Designing a minibinder for a Gins51 C-terminal domain-containing protein

A tryptophan, the only one in the target, sits on a helical surface among tyrosines, leucines and charged side chains. The target is a Gins51 C-terminal domain-containing protein from Candidatus Bathyarchaeota, and the binder is a 64-residue miniprotein. All structures and binding outcomes here come from computation, not measurement.

Target sequence: MYTKLYNAWQNEEEHEEIQSLPENFYQEVASYLKKLTTEIKSLDGKSLKAKLKNQELKNIQLLLQTLIQKRFQKIVETLFKRNATINQANLTREEKVLYNQLKQVKEKLDSLVTRVLEGTVPEYSLEKEPKNVILRFLQETPALVGVDLKTYGPFKAEDIVSIPLGNIESLIKRGIVKKVNI

Starting binder: MTIEEKEEILEEAFEAYQSLVERMEEEGNITGFSFEAQHFLNELFQILLDMEDDIEEMAEEEEQ

Predicted structure:
Amino acid sequence: MYTKLYNAWQNEEEHEEIQSLPENFYQEVASYLKKLTTEIKSLDGKSLKAKLKNQELKNIQLLLQTLIQKRFQKIVETLFKRNATINQANLTREEKVLYNQLKQVKEKLDSLVTRVLEGTVPEYSLEKEPKNVILRFLQETPALVGVDLKTYGPFKAEDIVSIPLGNIESLIKRGIVKKVNI
Amino acid sequence: MTIEEKEEILEEAFEAYQSLVERMEEEGNITGFSFEAQHFLNELFQILLDMEDDIEEMAEEEEQ
């Protein structure tokens, strides 16, 4: 196990691209650490063998931490700096979950950028000029103010009117009106 | 070479390794050292593990 983990660490440090690891690699390391800890408890703590195995435990913990952090750095760099994807066959089970979560974060960031850039478009577009909408009122409704600042209504159930009313989606959602499409 | 002689060499080599690790930790974290220095430490420790495995194999052969 030590040689396997060390070779994985060395290979990861020597290459810019994320290297391939078995899907269960971290599970195998975790299992070995548990076995190693149990074995140490059964040994004379002053023996050379116990001292070497304690050092192995420390060295494995350091290699594992460094390997995981390095691979995470590469995943982040690939997604955010290179705007590329990773072949998931190269990732462990745990890293696949992490990678998919990071992809979702990146999608939200890209959406934020798009939304901000759209906000730099002038808000006074002619598409926003008030237009009459044809509405059917489903209930008795008090007078409303149109986008032209004129008062319309009051209305009765089943009234059909053409009025320059803004923000009608709230009224539709509340069940007060239905939009009549012609 | 006898099992006891190999064990003495291994113990001396491991003590030298530990002294190096302690000095590197005093000057900074081991991860703060160059890749080449960390690689050298890992190569040294692999040699120590291989020596222990050899000793253990020799002891098993003598029990048979």

The binder's first helix lies along the target stretch from L48 to N59, while its second reaches from the tryptophan, W9, past Y6 and Y2 to K49. Each design adds binder mutations to the current lead, initially the starting binder, and is compared with it.

Q: What does H39K do, replacing a second-helix histidine that hydrogen-bonds to target Y6?

A: It is predicted to be beneficial and becomes the current lead. The lysine only brushes target Y6, W9, Q10 and E14, while binder N42 gains contact with target L63. Its positive charge may suit the acidic E14, though these light contacts hardly explain the gain.

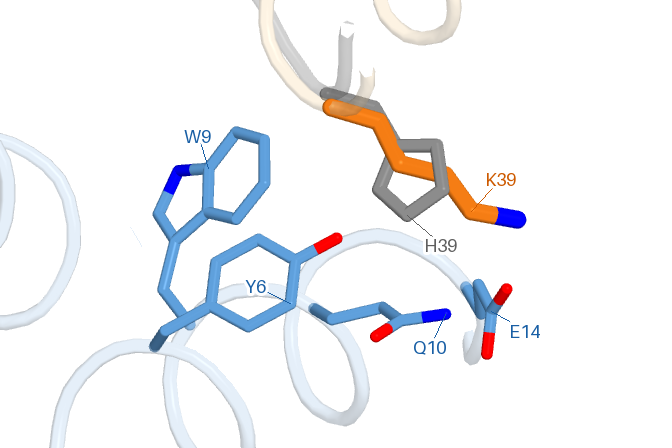
H39K beside target Y6, W9, Q10 and E14, with the old side chain gray, the new one orange and target residues blue. Only one of the repeated predictions is pictured each time, with dashes for its possible hydrogen bonds; the description keeps to bonds found in a majority of the models.

Q: What about A13R, at a first-helix alanine with no lasting target contact?

A: This is predicted to be strongly deleterious, and no reliable binding arrangement emerges. Interface contacts offer no explanation, but a long, charged arginine may disturb the binder's own packing.

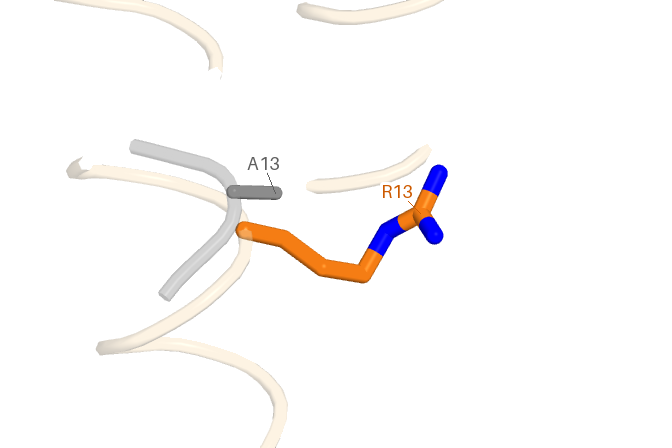
A13R, with no target residue near enough to draw.

Q: How does F45R fare, where the second-helix phenylalanine rests against target Y2, Q55 and E56?

A: The design is predicted to bind far more weakly and cannot be placed with confidence. Arginine could in principle pair with target E56, but that apparently cannot replace a flat, hydrophobic ring.

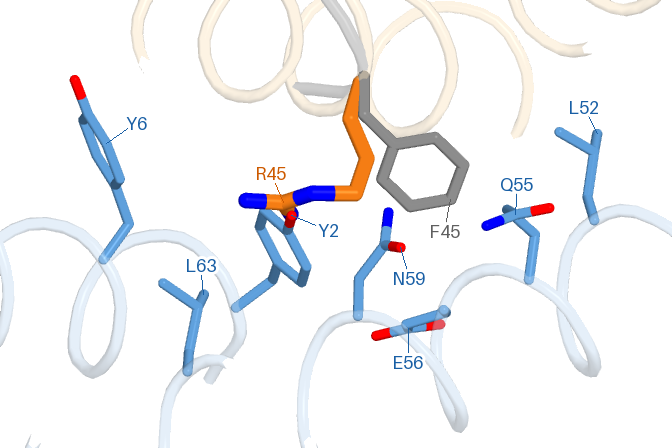
F45R overlaid on the lead's pose, near target Y2, L52, Q55 and E56.

Q: What comes of F14Y+F35Y+F45H+L49E? Binder F14 touches target K51, L52 and Q55, and F35 touches W9, Q10, E13 and E14. Binder F45 and L49 share target Y2 and E56.

A: The set is predicted to be highly deleterious, leaving the pose uncertain. Each mutation makes a hydrophobic side chain more polar, and the new glutamate could repel target E56, but none can be blamed individually.

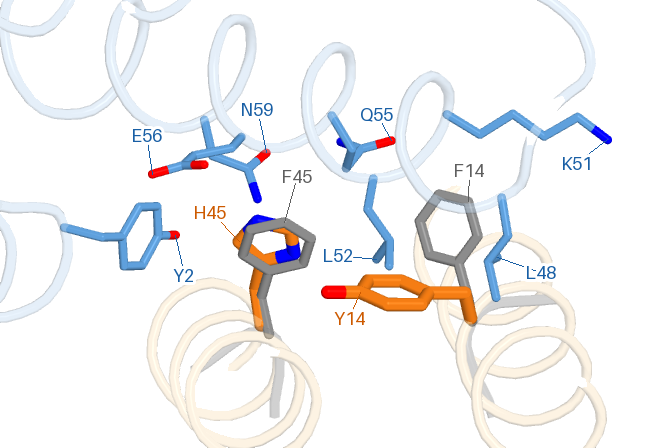
F45H and F14Y overlaid on the lead's pose, near target Y2, K51, L52, Q55 and E56.

Q: And L49V+E56R? On the second helix, L49 meets target Y2 and E56, and the binder's own E56 forms a salt bridge with target K49.

A: Much weaker binding is predicted. The shorter valine loses steady contact, and the arginine puts a positive charge beside target K49. Binder K39 gains target W9, while Q46 loses Y6. Lost packing and charge repulsion probably both contribute.

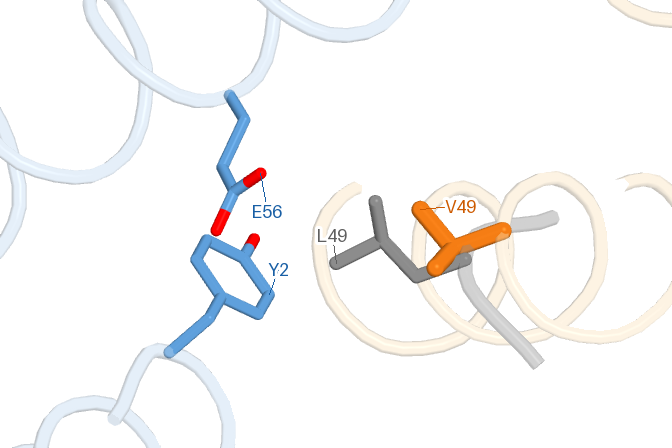
L49V with target Y2 and E56.

Q: What happens with S34P+F35Y+N42H+E52L? Loop residue S34 has no steady contact, and F35 lies against target W9, Q10, E13 and E14. Binder N42 hydrogen-bonds to target Y2 and touches Y6 and L63, while E52 rests on target L52.

A: This design is predicted to bind more tightly and takes over as the current lead. Binder Y35 gives up target Q10 but hydrogen-bonds to E14. Binder H42 keeps the asparagine's contacts and adds target W9, binder L52 adds target K49, and P34 stays off the interface. Elsewhere, binder K39 touches target W9 and forms a salt bridge with E14, and binder E56 nestles against target K49. Better packing and polar pairing plausibly help, though the credit belongs to the set.

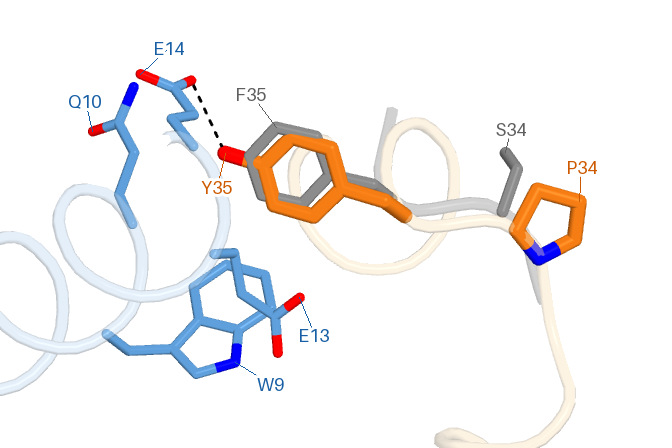
F35Y and S34P, with target W9, Q10, E13 and E14.

Q: How does L10R+F45L compare? First-helix L10 sits against target L48 and L52, and F45 against Y2, Q55 and E56.

A: The pair is predicted to be severely deleterious, with no dependable pose. A charge facing target leucines and the loss of an aromatic ring are both possible causes.

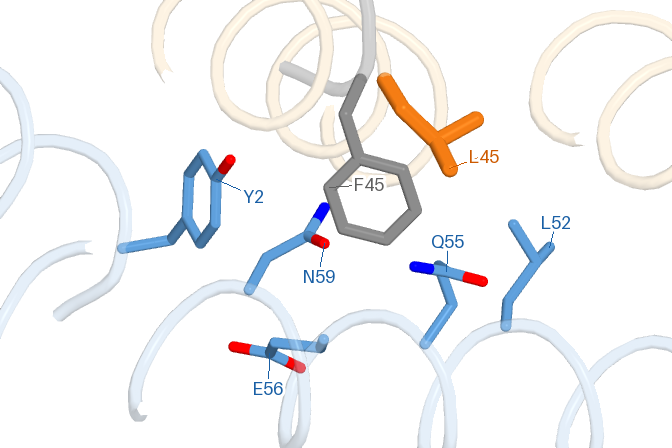
F45L overlaid on the lead's pose, near target Y2, L52, Q55 and E56.

Q: What of E43R+F45S? Second-helix E43 touches and hydrogen-bonds to target Y6, while F45 covers Y2, Q55 and E56.

A: Binding is predicted to be far weaker, and the binder's position is unresolved. Serine removes most of the bulk at 45, but this design cannot separate that from the charge reversal at 43.

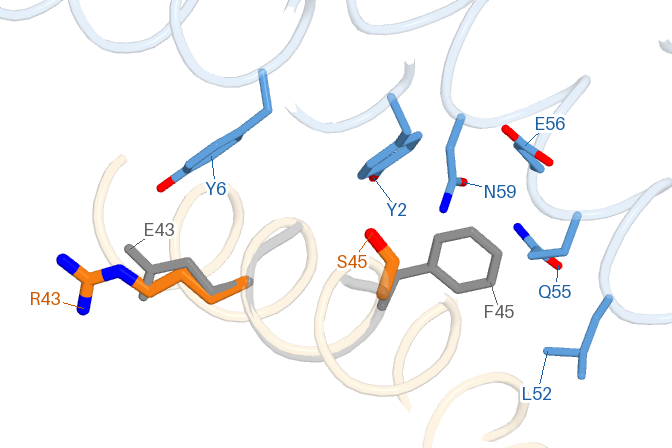
F45S and E43R overlaid on the lead's pose, near target Y2, Y6, Q55 and E56.

Q: What does F45S do alone to the position facing target Y2, Q55 and E56?

A: It is predicted to be strongly deleterious by itself. The serine makes no steady contact and the binder shifts. Binder L10, E11 and F14 lose target L52, L48 and Q55 respectively, and F14, Y17 and V21 find new partners. The phenylalanine seems to hold the binder in register, and its loss could account for the previous result.

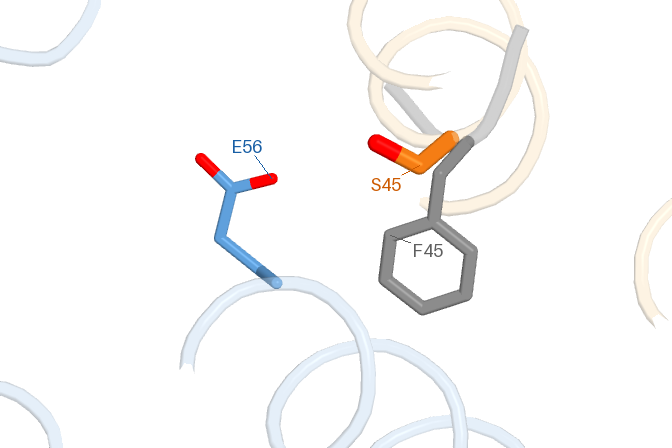
F45S with the old and new binders superimposed, beside target E56.

Q: What follows from L10Y+L52Q? Binder L10 contacts target L48 and L52, and binder L52 contacts target K49 and L52.

A: The design is predicted to bind more weakly. The glutamine keeps both partners, but the tyrosine only grazes target L48. Binder E11 gains a salt bridge with target K51, and F14 reaches L48. A poorer fit against the target leucines is the likely cost, although neither mutation is isolated.

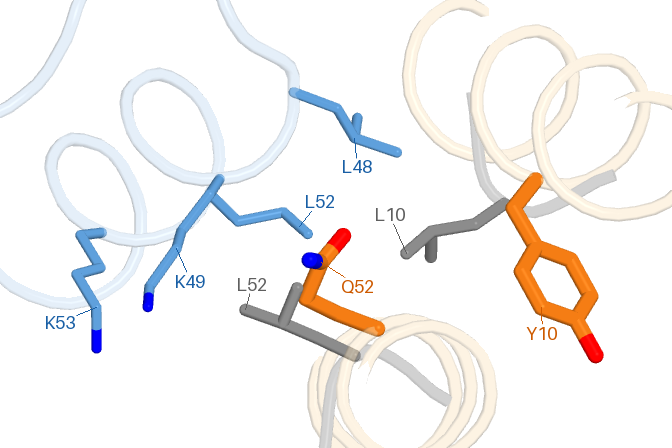
L52Q and L10Y, with target L48, K49, L52 and K53.

Q: And L10V+F14W+F45Y+L52I? Binder L10, F14 and L52 surround target L52, also reaching L48, K51, Q55 and K49 between them, while F45 meets Y2, Q55 and E56.

A: These mutations are predicted to be very deleterious together. The pose moves: binder V10 scarcely reaches target L48, W14 and I52 slide onto it, and Y45 trades target Y2 and Q55 for L52. Binder Y35 loses target E13 and E14. Chemically similar replacements apparently fall short when their shapes differ.

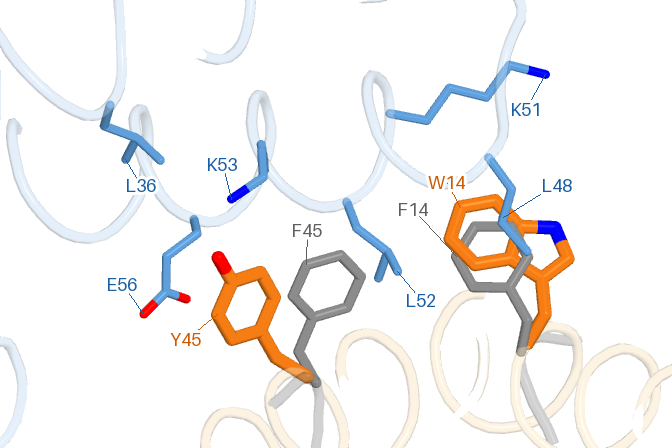
F45Y and F14W with the binders superimposed, near target L48, K51, L52 and E56.

Q: What is the effect of Q46I, at a second-helix glutamine that touches target Y2 and Y6 and hydrogen-bonds to T3?

A: It is predicted to be neutral, so the current lead stands. Isoleucine keeps both tyrosine contacts without the hydrogen bond, whose loss may be offset by its hydrophobic surface.

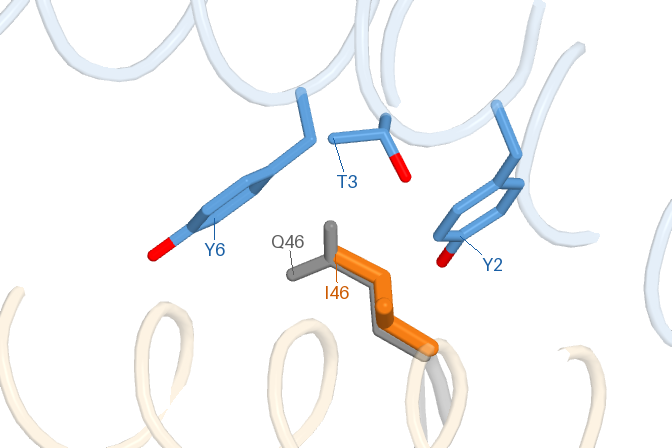
Q46I with target Y2, T3 and Y6.

Q: What about E43R+Q46I, where E43 hydrogen-bonds to target Y6 and Q46 meets Y2, T3 and Y6?

A: Tighter binding is predicted, and both mutations pass into the current lead. Binder R43 lies against target Y6 and I46 against Y2 and Y6, with both hydrogen bonds gone. Since Q46I alone is neutral, the gain points to E43R, at least alongside isoleucine. Arginine may suit the tyrosine ring or the acidic patch beyond it, but no added contact explains the result.

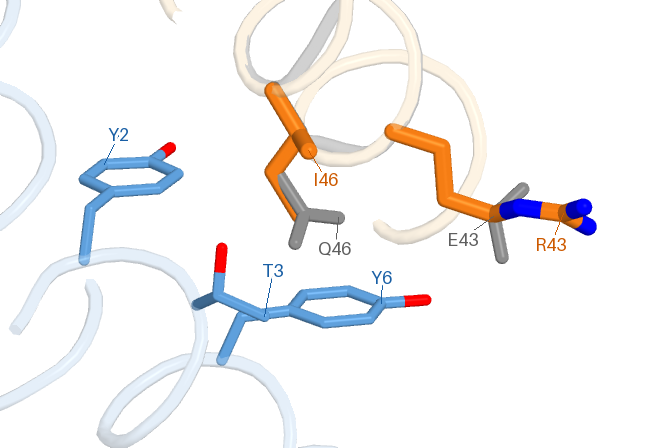
Q46I and E43R with target Y2, T3 and Y6.

Q: How does Y35F+F45L fare? Binder Y35 touches target W9, E13 and E14, hydrogen-bonding to E14, and F45 now meets Y2, L52, Q55 and E56.

A: It is predicted to bind much more weakly. Binder F35 retains only target W9, and L45 loses Y2. Binder L10, T31 and Q38 also lose contacts, though H42 settles against target Y2. Earlier leads carry F35, so the missing ring at 45 is the stronger suspect, but the lost hydroxyl may matter too.

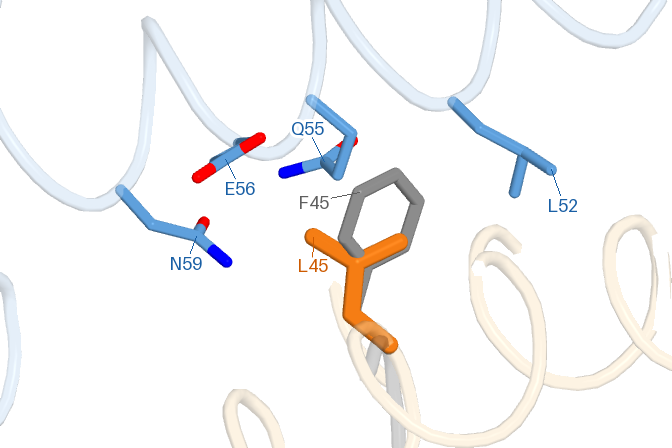
F45L with the binders superimposed, near target L52, Q55, E56 and N59.

Q: What does E11A do at a first-helix glutamate that rests on target L48?

A: The mutation is predicted to be neutral and is not kept. Alanine still touches target L48, suggesting that this contact needs little of the long, charged side chain.

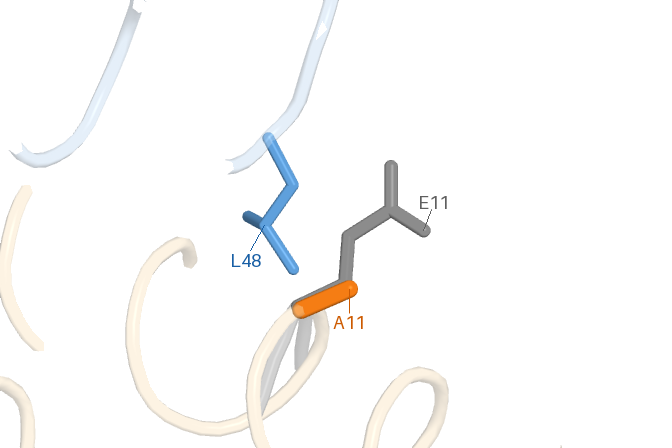
E11A with target L48.

Q: What results from L10I+F14S+R43M+L52F? Binder L10, F14 and L52 all touch target L52 and its neighbors, and R43 lies on target Y6.

A: The combination is predicted to be strongly deleterious, and no trustworthy pose is found. Losing the ring at 14 while reshaping positions 10 and 52 may undo the hydrophobic cluster, though the individual effects are unknown.

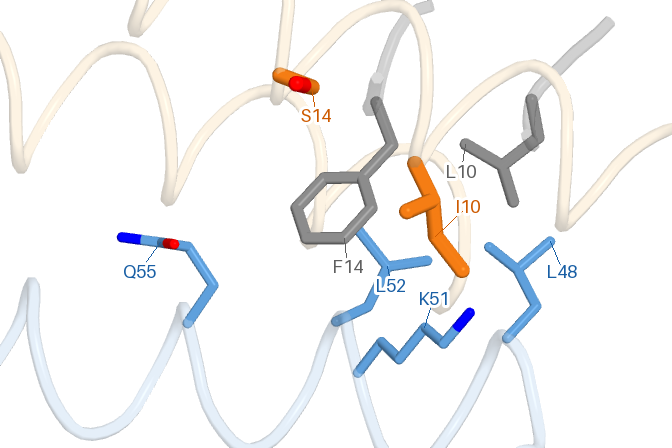
F14S and L10I overlaid on the lead's pose, near target L48, K51, L52 and Q55.

The best design overall carries S34P+F35Y+H39K+N42H+E43R+Q46I+E52L. It is predicted to bind far more tightly than the starting binder, with a confidently modelled interface.

Final binder: MTIEEKEEILEEAFEAYQSLVERMEEEGNITGFPYEAQKFLHRLFIILLDMLDDIEEMAEEEEQ

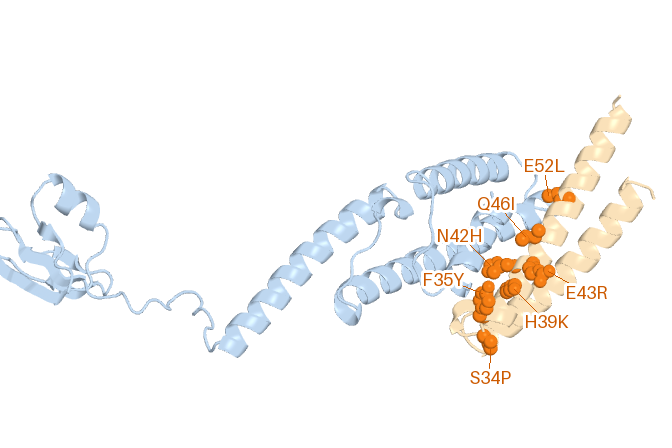
The final complex, with the target pale blue, the binder pale orange and side chains that differ from the start as orange spheres.

So what does this target want? The predictions most clearly favor phenylalanine at binder position 45, between target Y2, L52, Q55 and E56; every design that replaces it fares far worse. They also favor binder L10, F14 and L52 around the target's leucine patch, L49 against target Y2, and an acidic residue at 56 opposite target K49, although that evidence comes from combined mutations.

Near the tryptophan, the predictions favor side chains that offer both packing and polar chemistry: binder Y35 and K39 pairing with target E14, H42 hydrogen-bonding to Y2, and R43 against Y6. Position 46 accepts glutamine or isoleucine, and position 11 glutamate or alanine. The changes they disfavor are arginine at binder position 13, a positive charge facing target K49, and shrinking, reshaping or charging the hydrophobic side chains that appear to hold the binder in place.